Minibinder design against an Hsp70 family protein

A tyrosine on a target helix marked the binding site, with a second tyrosine one turn along and a loop bearing an arginine nearby. The target was an Hsp70 family protein from Thermodesulfobacteriota, possibly a single domain of it, and the binder was a 94-residue minibinder. Nothing was tested at the bench: all structures and effects on binding were predicted by a model.

Target sequence: MKYGLDFGTSNSDISYNNGNSVEVLPIEPTSRAKEIMASLWFFDYEDEFWSFGKSAYEQYTETLGEGRLIQSLKKYLSDPTLKNTYVHKRTVDFDELVMLFLKEMKEKADQLTGEDVRNITIGNPVNFSDSGKNDIALQRIEKGAQDAGF

Starting binder: SNLEDLLEEEENFEGLTEDEIIPVIILQIILLLVAIHAWVKANPDSKKGKKIKKKLKVAKKILMEQLKNLDKETLKDIKKLKKFVKDIMKEVNQ

Backbone model:
Amino acid sequence: MKYGLDFGTSNSDISYNNGNSVEVLPIEPTSRAKEIMASLWFFDYEDEFWSFGKSAYEQYTETLGEGRLIQSLKKYLSDPTLKNTYVHKRTVDFDELVMLFLKEMKEKADQLTGEDVRNITIGNPVNFSDSGKNDIALQRIEKGAQDAGF
Amino acid sequence: SNLEDLLEEEENFEGLTEDEIIPVIILQIILLLVAIHAWVKANPDSKKGKKIKKKLKVAKKILMEQLKNLDKETLKDIKKLKKFVKDIMKEVNQ
Repeated sequence: MKYGLDFGTSNSDISYNNGNSVEVLPIEPTSRAKEIMASLWFFDYEDEFWSFGKSAYEQYTETLGEGRLIQSLKKYLSDPTLKNTYVHKRTVDFDELVMLFLKEMKEKADQLTGEDVRNITIGNPVNFSDSGKNDIALQRIEKGAQDAGF
Repeated sequence: SNLEDLLEEEENFEGLTEDEIIPVIILQIILLLVAIHAWVKANPDSKKGKKIKKKLKVAKKILMEQLKNLDKETLKDIKKLKKFVKDIMKEVNQ
């Protein structure tokens, strides 16, 4: 597996095995911790586009909140009754939100490695569930990764 | 999402590095700015509203510059901005 993906409630990262060593990729090059991408989504109501991680912070600040900020999504993935949310003009599935975020991570990672990597290991589940809830959240993250092109 | 809950969250950062704490505080600052902005929009013609709008613009500019230079910011610098923004919110509530 060339990539190791950690999709967290607050922070996410992605590691790369180049055959000799494993490194956590600096997918947020302008951040203090360049390897850490905040698990944030922002949808700009006026221009109708998604931004993620640090860019979500920047757009939320720039627009002074004229959009939809989504945070802590992983927290809700263990509950199968929580499927979607309304954003601007349509219903958006939580599974789509997972896919969109992971796609951004993949694009940033692939640009750094120069590869189109599709083989990944998905990291640890959240620490606050019984085993059934962890399995549900992991399955949704795995599906989102497949849909994002991993 | 509840501003009061976010502001009253204990700064229980035990076991967290500065790199892990700073993003949390940045988000707290942004949510305060958003709340202040919403209040300014609801009070556009008041003398108080115009005064707070000017302070909001200053705070937004400082935060945008800090976001561009995040790798160089210290926890002390970020907390100083948070206090400035909290003082604006206090003025809103007077």

In the starting model, the binder's second helix lay across the target's Tyr57, Tyr60 and Leu64, with its acidic beginning against target Arg32. The third helix covered target Glu58, Thr61 and Glu62, and the loop after it ran beside target Ser31, Arg32 and Lys34. This design was the first running best.

1. Aspartate in place of Glu73, in the binder's loop, left the predicted hold on the target looser than that of the running best. The backbone of Glu73 had hydrogen-bonded to target Arg32, whereas the aspartate made no steady contact. Nearby, binder Asp71 lost its salt bridge to target Lys34. Since the charge was unchanged, the shorter side chain may have acted by altering how the loop lay. The swap was dropped.

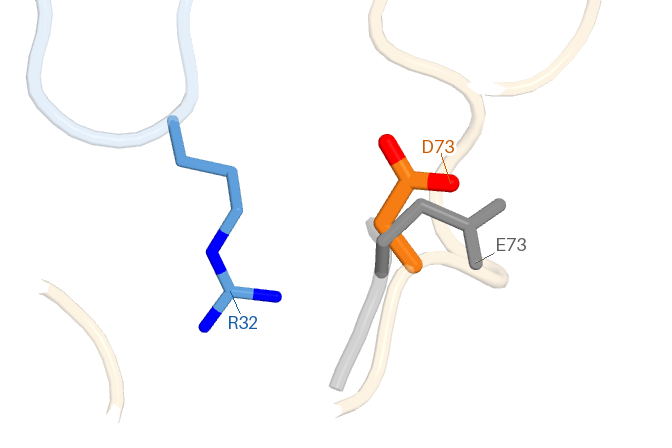
Aspartate in place of Glu73 near target Arg32, with the old side chain in gray, the new one in orange and target residues in blue. In every panel, a dashed line is a polar contact in that particular model; the discussion ignores those that don't recur across predictions.

2. With arginine in place of Pro23, in the second helix, affinity probably rose above the running best. The proline had offered a backbone hydrogen bond to target Tyr57. The arginine packed against target Ala38 and Tyr57 and hydrogen-bonded to Asn11, Tyr57 and the backbone of Ser10. Its long stem and hydrogen-donating tip seemed to suit this partly polar spot, outweighing some packing lost at binder Ile30, Leu31 and Val34. The mutant became the running best.

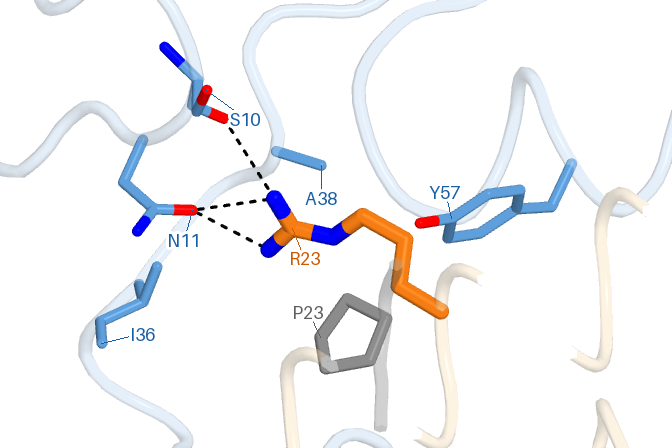
Arginine in place of Pro23, with target Ser10, Asn11, Ile36, Ala38 and Tyr57.

3. Glutamine in place of Ile22, in the same helix, improved predicted engagement of the target. The isoleucine had rested against target Arg32, which the glutamine only grazed. Binder Asp19 gave up its salt bridge to Arg32 but gained packing and a hydrogen bond at target Ala33, and binder Val34 regained target Tyr60. Any benefit therefore appeared to be indirect. The swap was carried forward.

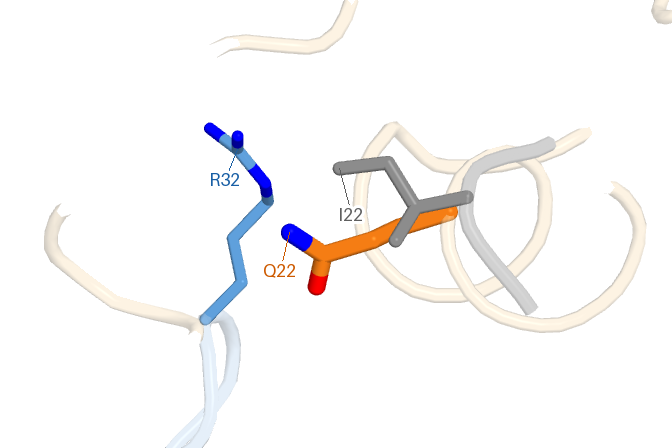
Glutamine in place of Ile22, beside target Arg32.

4. Glutamine in place of Ile26, one turn further on, left the modelled hold far looser. The isoleucine had packed against target Tyr57, and the glutamine found no lasting partner. Binder Leu70 and Asp71 also lost their backbone hydrogen bonds with target Thr30. A flexible amide was probably a poor substitute for a branched hydrocarbon against the aromatic ring. Ile26 stayed.

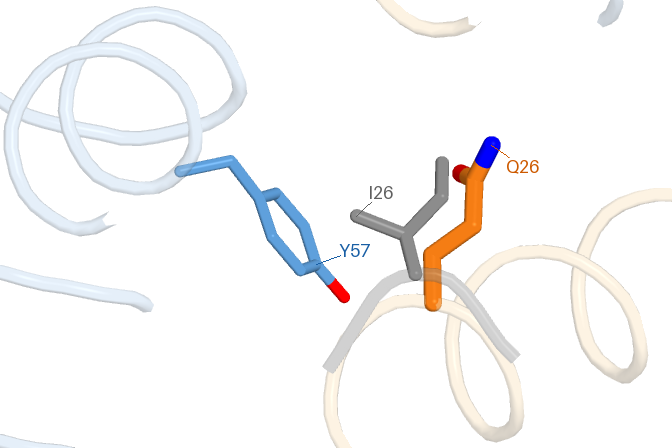
Glutamine in place of Ile26, beside target Tyr57.

5. The next mutant had isoleucine in place of Val34, tryptophan in place of Ile78 and alanine in place of Lys80, and its affinity probably sank far below the running best. In the second helix, Ile34 kept the valine's contacts with target Tyr60 and Gly65 and added Leu64. Positions 78 and 80, in the fourth helix, had no steady target contact before or after. Binder Asp19 lost target Ala33, and binder Glu20 lost its hydrogen bond to target Asn11. Contacts at the swapped positions did not explain the drop, and the mutant was set aside.

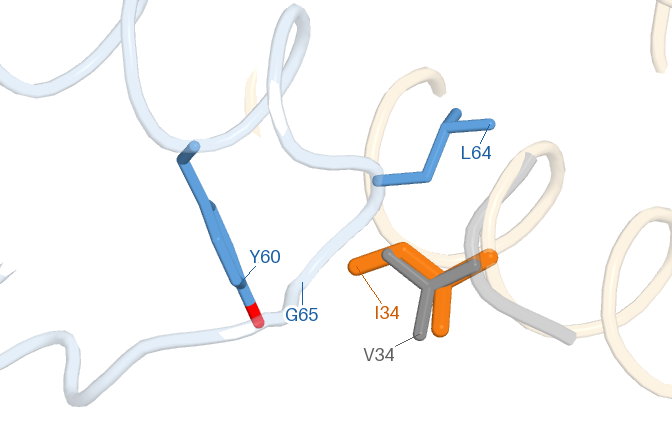
Isoleucine in place of Val34, with target Tyr60, Leu64 and Gly65.

6. Leucine in place of Ile30, tryptophan in place of Leu31, phenylalanine in place of Leu70 and arginine in place of Glu73 together reduced predicted engagement sharply. The model could no longer place the binder with confidence. Previously, Ile30 had packed against both target tyrosines and Leu31 had brushed Tyr60, while in the loop Leu70 had met target Thr30 and Lys54 and Glu73 had bonded to Arg32. Added bulk, or a positive charge near Arg32, could have interfered, but no single swap could be blamed. None was kept.

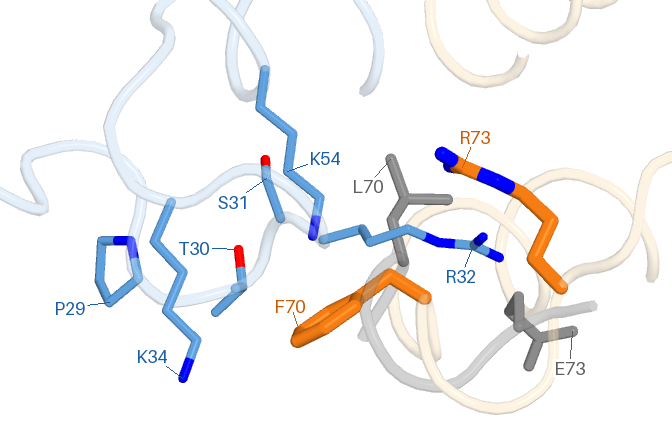
Phenylalanine in place of Leu70 and arginine in place of Glu73, with the target's Pro29 to Arg32, Lys34 and Lys54.

7. Histidine in place of Leu31, asparagine in place of Asp71 and tyrosine in place of Glu73 left the predicted hold tighter. Where the leucine had hardly reached target Tyr60, the histidine packed against it and formed a hydrogen bond, as a polar ring can. Asn71 kept the contacts with target Thr30 and exchanged the salt bridge to target Lys34 for a hydrogen bond to the backbone of target Pro29; unlike aspartate, its side chain can donate such a bond. Tyr73 preserved the backbone bond to target Arg32, while binder Arg23 lost its hydrogen bond to Tyr57. The swaps could not be credited separately, and all three entered the running best.

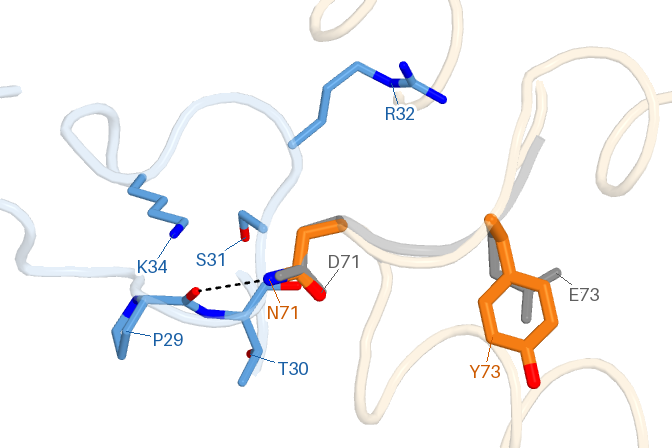
Asparagine in place of Asp71 and tyrosine in place of Glu73, with the target's Pro29 to Arg32 and Lys34.

8. With isoleucine in place of Val34 as the only swap, affinity probably stayed level with the running best. Both side chains packed against target Tyr60, Leu64 and Gly65, so the extra carbon reached no new partner. The patch apparently accepted either branched residue, which suggested that the drop in mutant 5 owed more to the other swaps or to the combination. Val34 was retained.

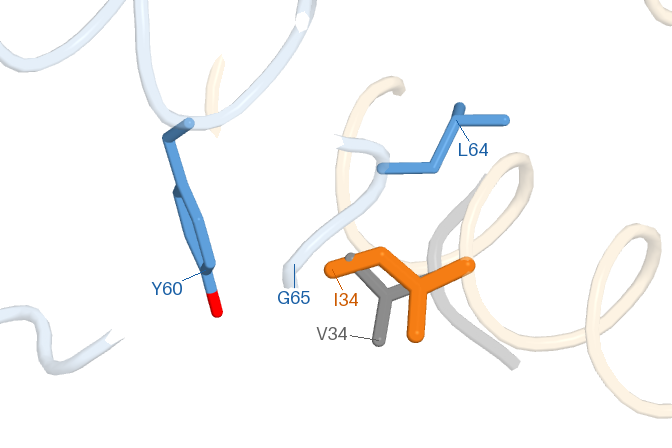
Isoleucine in place of Val34, beside target Tyr60, Leu64 and Gly65.

9. Methionine in place of Arg23 greatly reduced predicted engagement. The methionine still lay against target Tyr57, but the packing against Ala38 and the hydrogen bonds to Ser10 and Asn11 were gone. Binder Asp19 also lost its bond to the backbone of target Ala33. A long side chain was apparently not enough without a tip able to donate hydrogen bonds. Arg23 stayed.

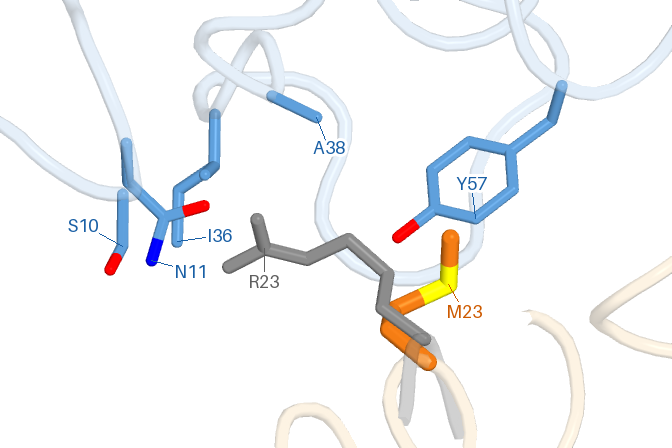
Methionine in place of Arg23, with target Ser10, Asn11, Ile36, Ala38 and Tyr57.

10. Isoleucine in place of Leu63, histidine in place of Met64 and tyrosine in place of Asn71 left the modelled hold far looser. No reliable binding arrangement emerged. In the third helix, Leu63 had covered target Thr61, and Met64 had spread over target Glu58, Thr61 and Glu62; Asn71 had tied the loop to target Pro29 and Thr30. The replacements may have fitted these surfaces poorly, though their individual effects were unknown. The mutant was discarded.

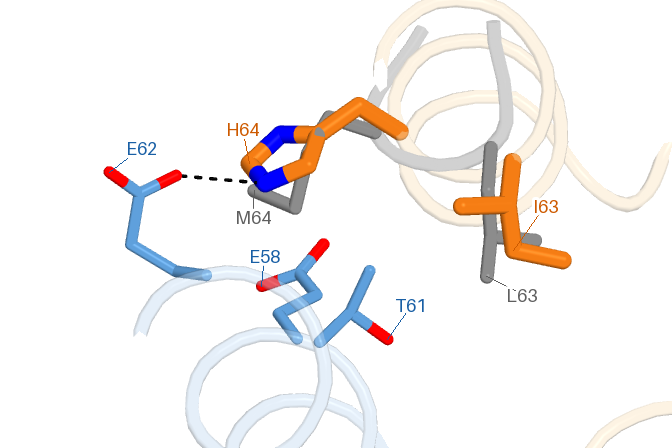
Histidine in place of Met64 and isoleucine in place of Leu63, with target Glu58, Thr61 and Glu62.

11. With threonine in place of Arg23, affinity probably fell far below the running best. The threonine packed against target Tyr57 and hydrogen-bonded to it, but made none of the arginine's contacts with Ser10, Asn11 or Ala38. Binder Glu20 lost target Asn11 as well. Taken with the proline and methionine results, this implied that the position needed both reach and a polar tip. The running best was unchanged.

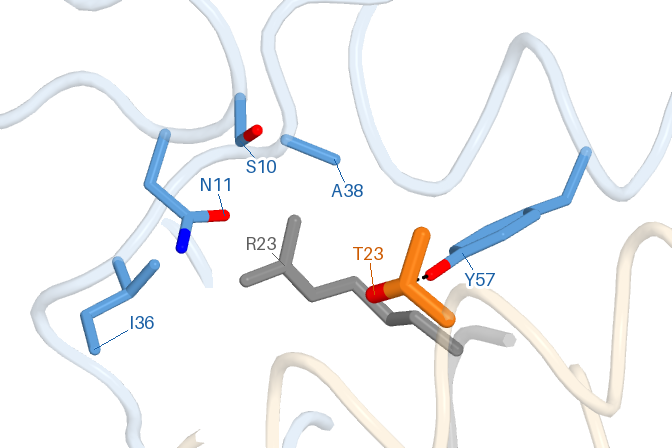
Threonine in place of Arg23, with target Ser10, Asn11, Ile36, Ala38 and Tyr57.

12. Isoleucine in place of both Gln22 and Val34, with alanine in place of both Lys61 and Lys80, improved predicted engagement. The restored Ile22 again packed against target Arg32, and Ile34 covered the same residues as the valine. Positions 61 and 80, in the third and fourth helices, made no steady target contact in either form. Binder Asp19 lost contacts with target Arg32 and Ala33. The source of the gain was unresolved, and since mutant 3 had gained with the opposite swap at 22, the preference there may have depended on context. All four swaps were carried forward.

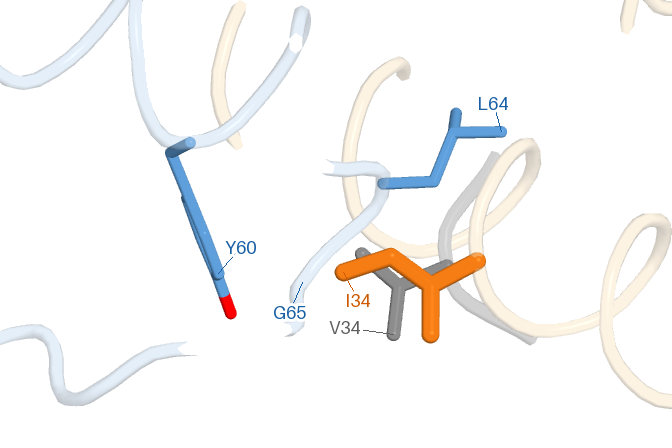
Isoleucine in place of Val34, against target Tyr60, Leu64 and Gly65.

13. Alanine in place of Glu20, phenylalanine in place of His37 and leucine in place of Lys60 left the predicted hold much looser. The binder took up a different position, with none of the new residues in steady contact. Glu20 had hydrogen-bonded to target Asn11, and His37 had packed against target Leu64. Lys60 had lain across target Thr61, Glu62 and Leu64, forming a salt bridge to Glu62 and a hydrogen bond to its backbone. Removing these polar groups together probably cost the binder its alignment. The mutant was not kept.

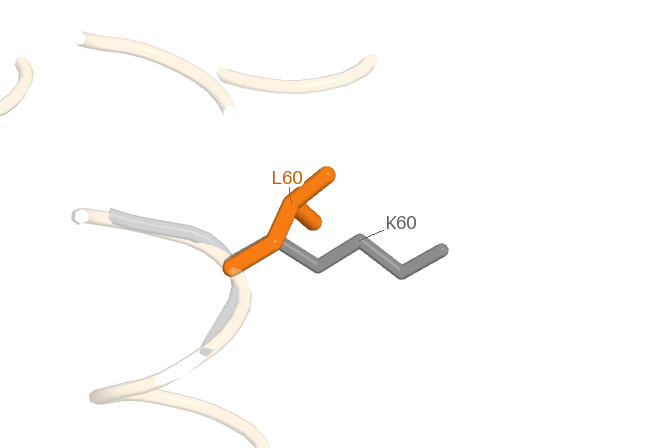
Leucine in place of Lys60, with the old binder laid onto the new pose and no target residue close enough to be drawn.

14. With proline in place of Asp19, early in the second helix, affinity probably sank below the running best. The aspartate had only skimmed target Arg32 and Ala33, and the proline skimmed Ala33 alone. So small a contact change explained little, although losing a negative charge near Arg32 or constraining the backbone might have mattered. Asp19 stayed.

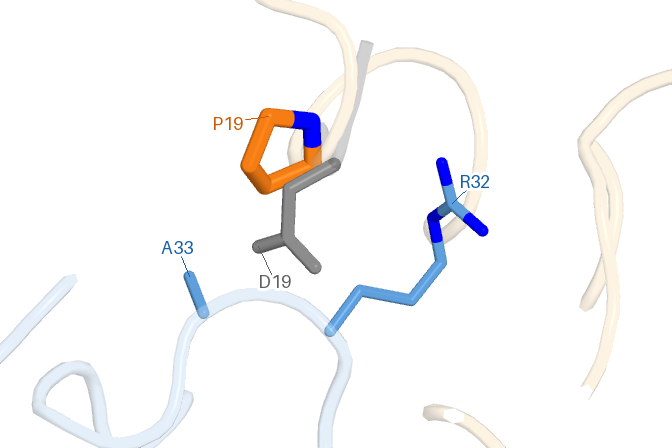
Proline in place of Asp19, with target Arg32 and Ala33.

15. Tyrosine in place of Lys41, at the far end of that helix, reduced predicted engagement. The lysine had been in marginal contact with target Glu66, its salt-bridge partner in the starting design, and the tyrosine made no steady contact. Even a loose attraction between opposite charges may have helped at this edge. The swap was dropped.

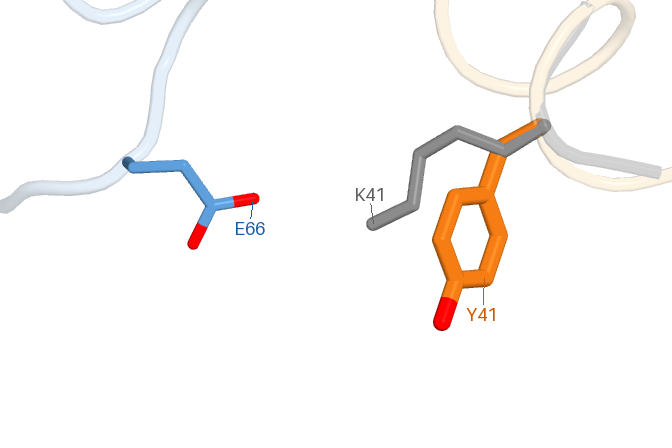
Tyrosine in place of Lys41, near target Glu66.

16. Arginine in place of Lys60, glutamine in place of Asn69 and methionine in place of Tyr73 left the modelled hold looser. Arg60 kept target Thr61, Leu64 and the bond to the backbone of Glu62, but lost the salt bridge and packing with Glu62. In the loop, Gln69 only grazed target Thr30, as the asparagine had, and Met73 kept the backbone bond to target Arg32. The lost salt bridge was a plausible cause, though no mutant isolated it. The running best stood.

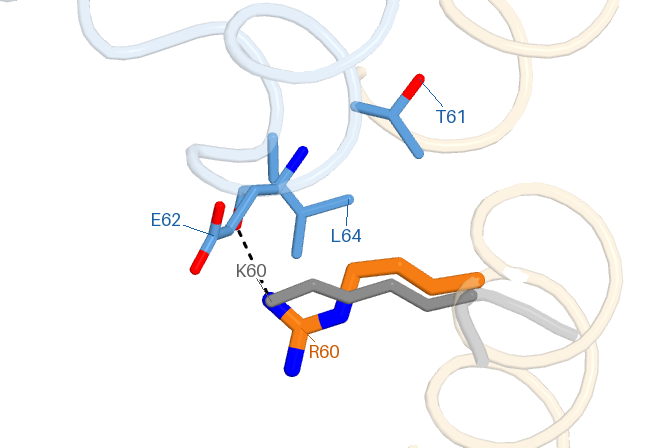
Arginine in place of Lys60, with target Thr61, Glu62 and Leu64.

The best design overall was mutant 12, which had a confidently modelled interface and was predicted to bind far better than the start. It differed from the start in carrying Arg23, His31, Ile34, Ala61, Asn71, Tyr73 and Ala80.

Final binder: SNLEDLLEEEENFEGLTEDEIIRVIILQIIHLLIAIHAWVKANPDSKKGKKIKKKLKVAKAILMEQLKNLNKYTLKDIKALKKFVKDIMKEVNQ

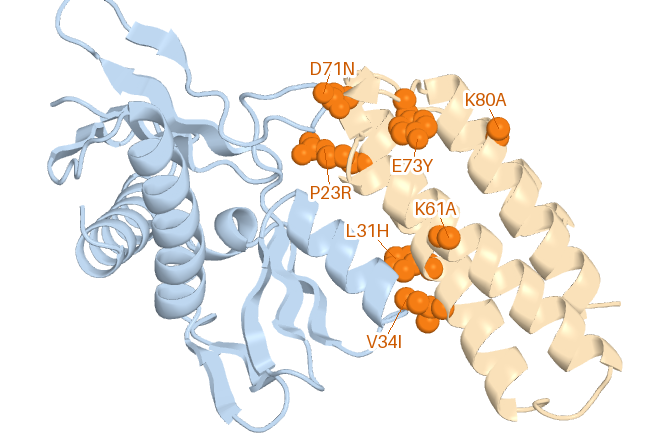
The whole final complex, with the target in pale blue, the binder in pale orange and the side chains that differ from the start as orange spheres.

The predictions favored a binder that covered target Tyr57 and Tyr60 with hydrophobic side chains and placed polar ones around them. The clearest preferences were arginine at binder position 23, long enough to reach target Asn11, and isoleucine over glutamine at 26, against Tyr57. Binder Leu27 and Ile30 extended this surface, and either valine or isoleucine served at 34.

Support for the rest came from grouped swaps: a polar ring at binder position 31 beside target Tyr60, lysine at 60 against target Glu62, leucine and methionine at 63 and 64 over target Thr61, and asparagine at 71 along the target's loop. At the edges, the predictions favored keeping binder Asp19 and Lys41. They argued against short or nonpolar side chains at 23, an amide at 26, aspartate at 73, and replacing the polar residues at 20, 37 and 60 with hydrophobic ones all at once.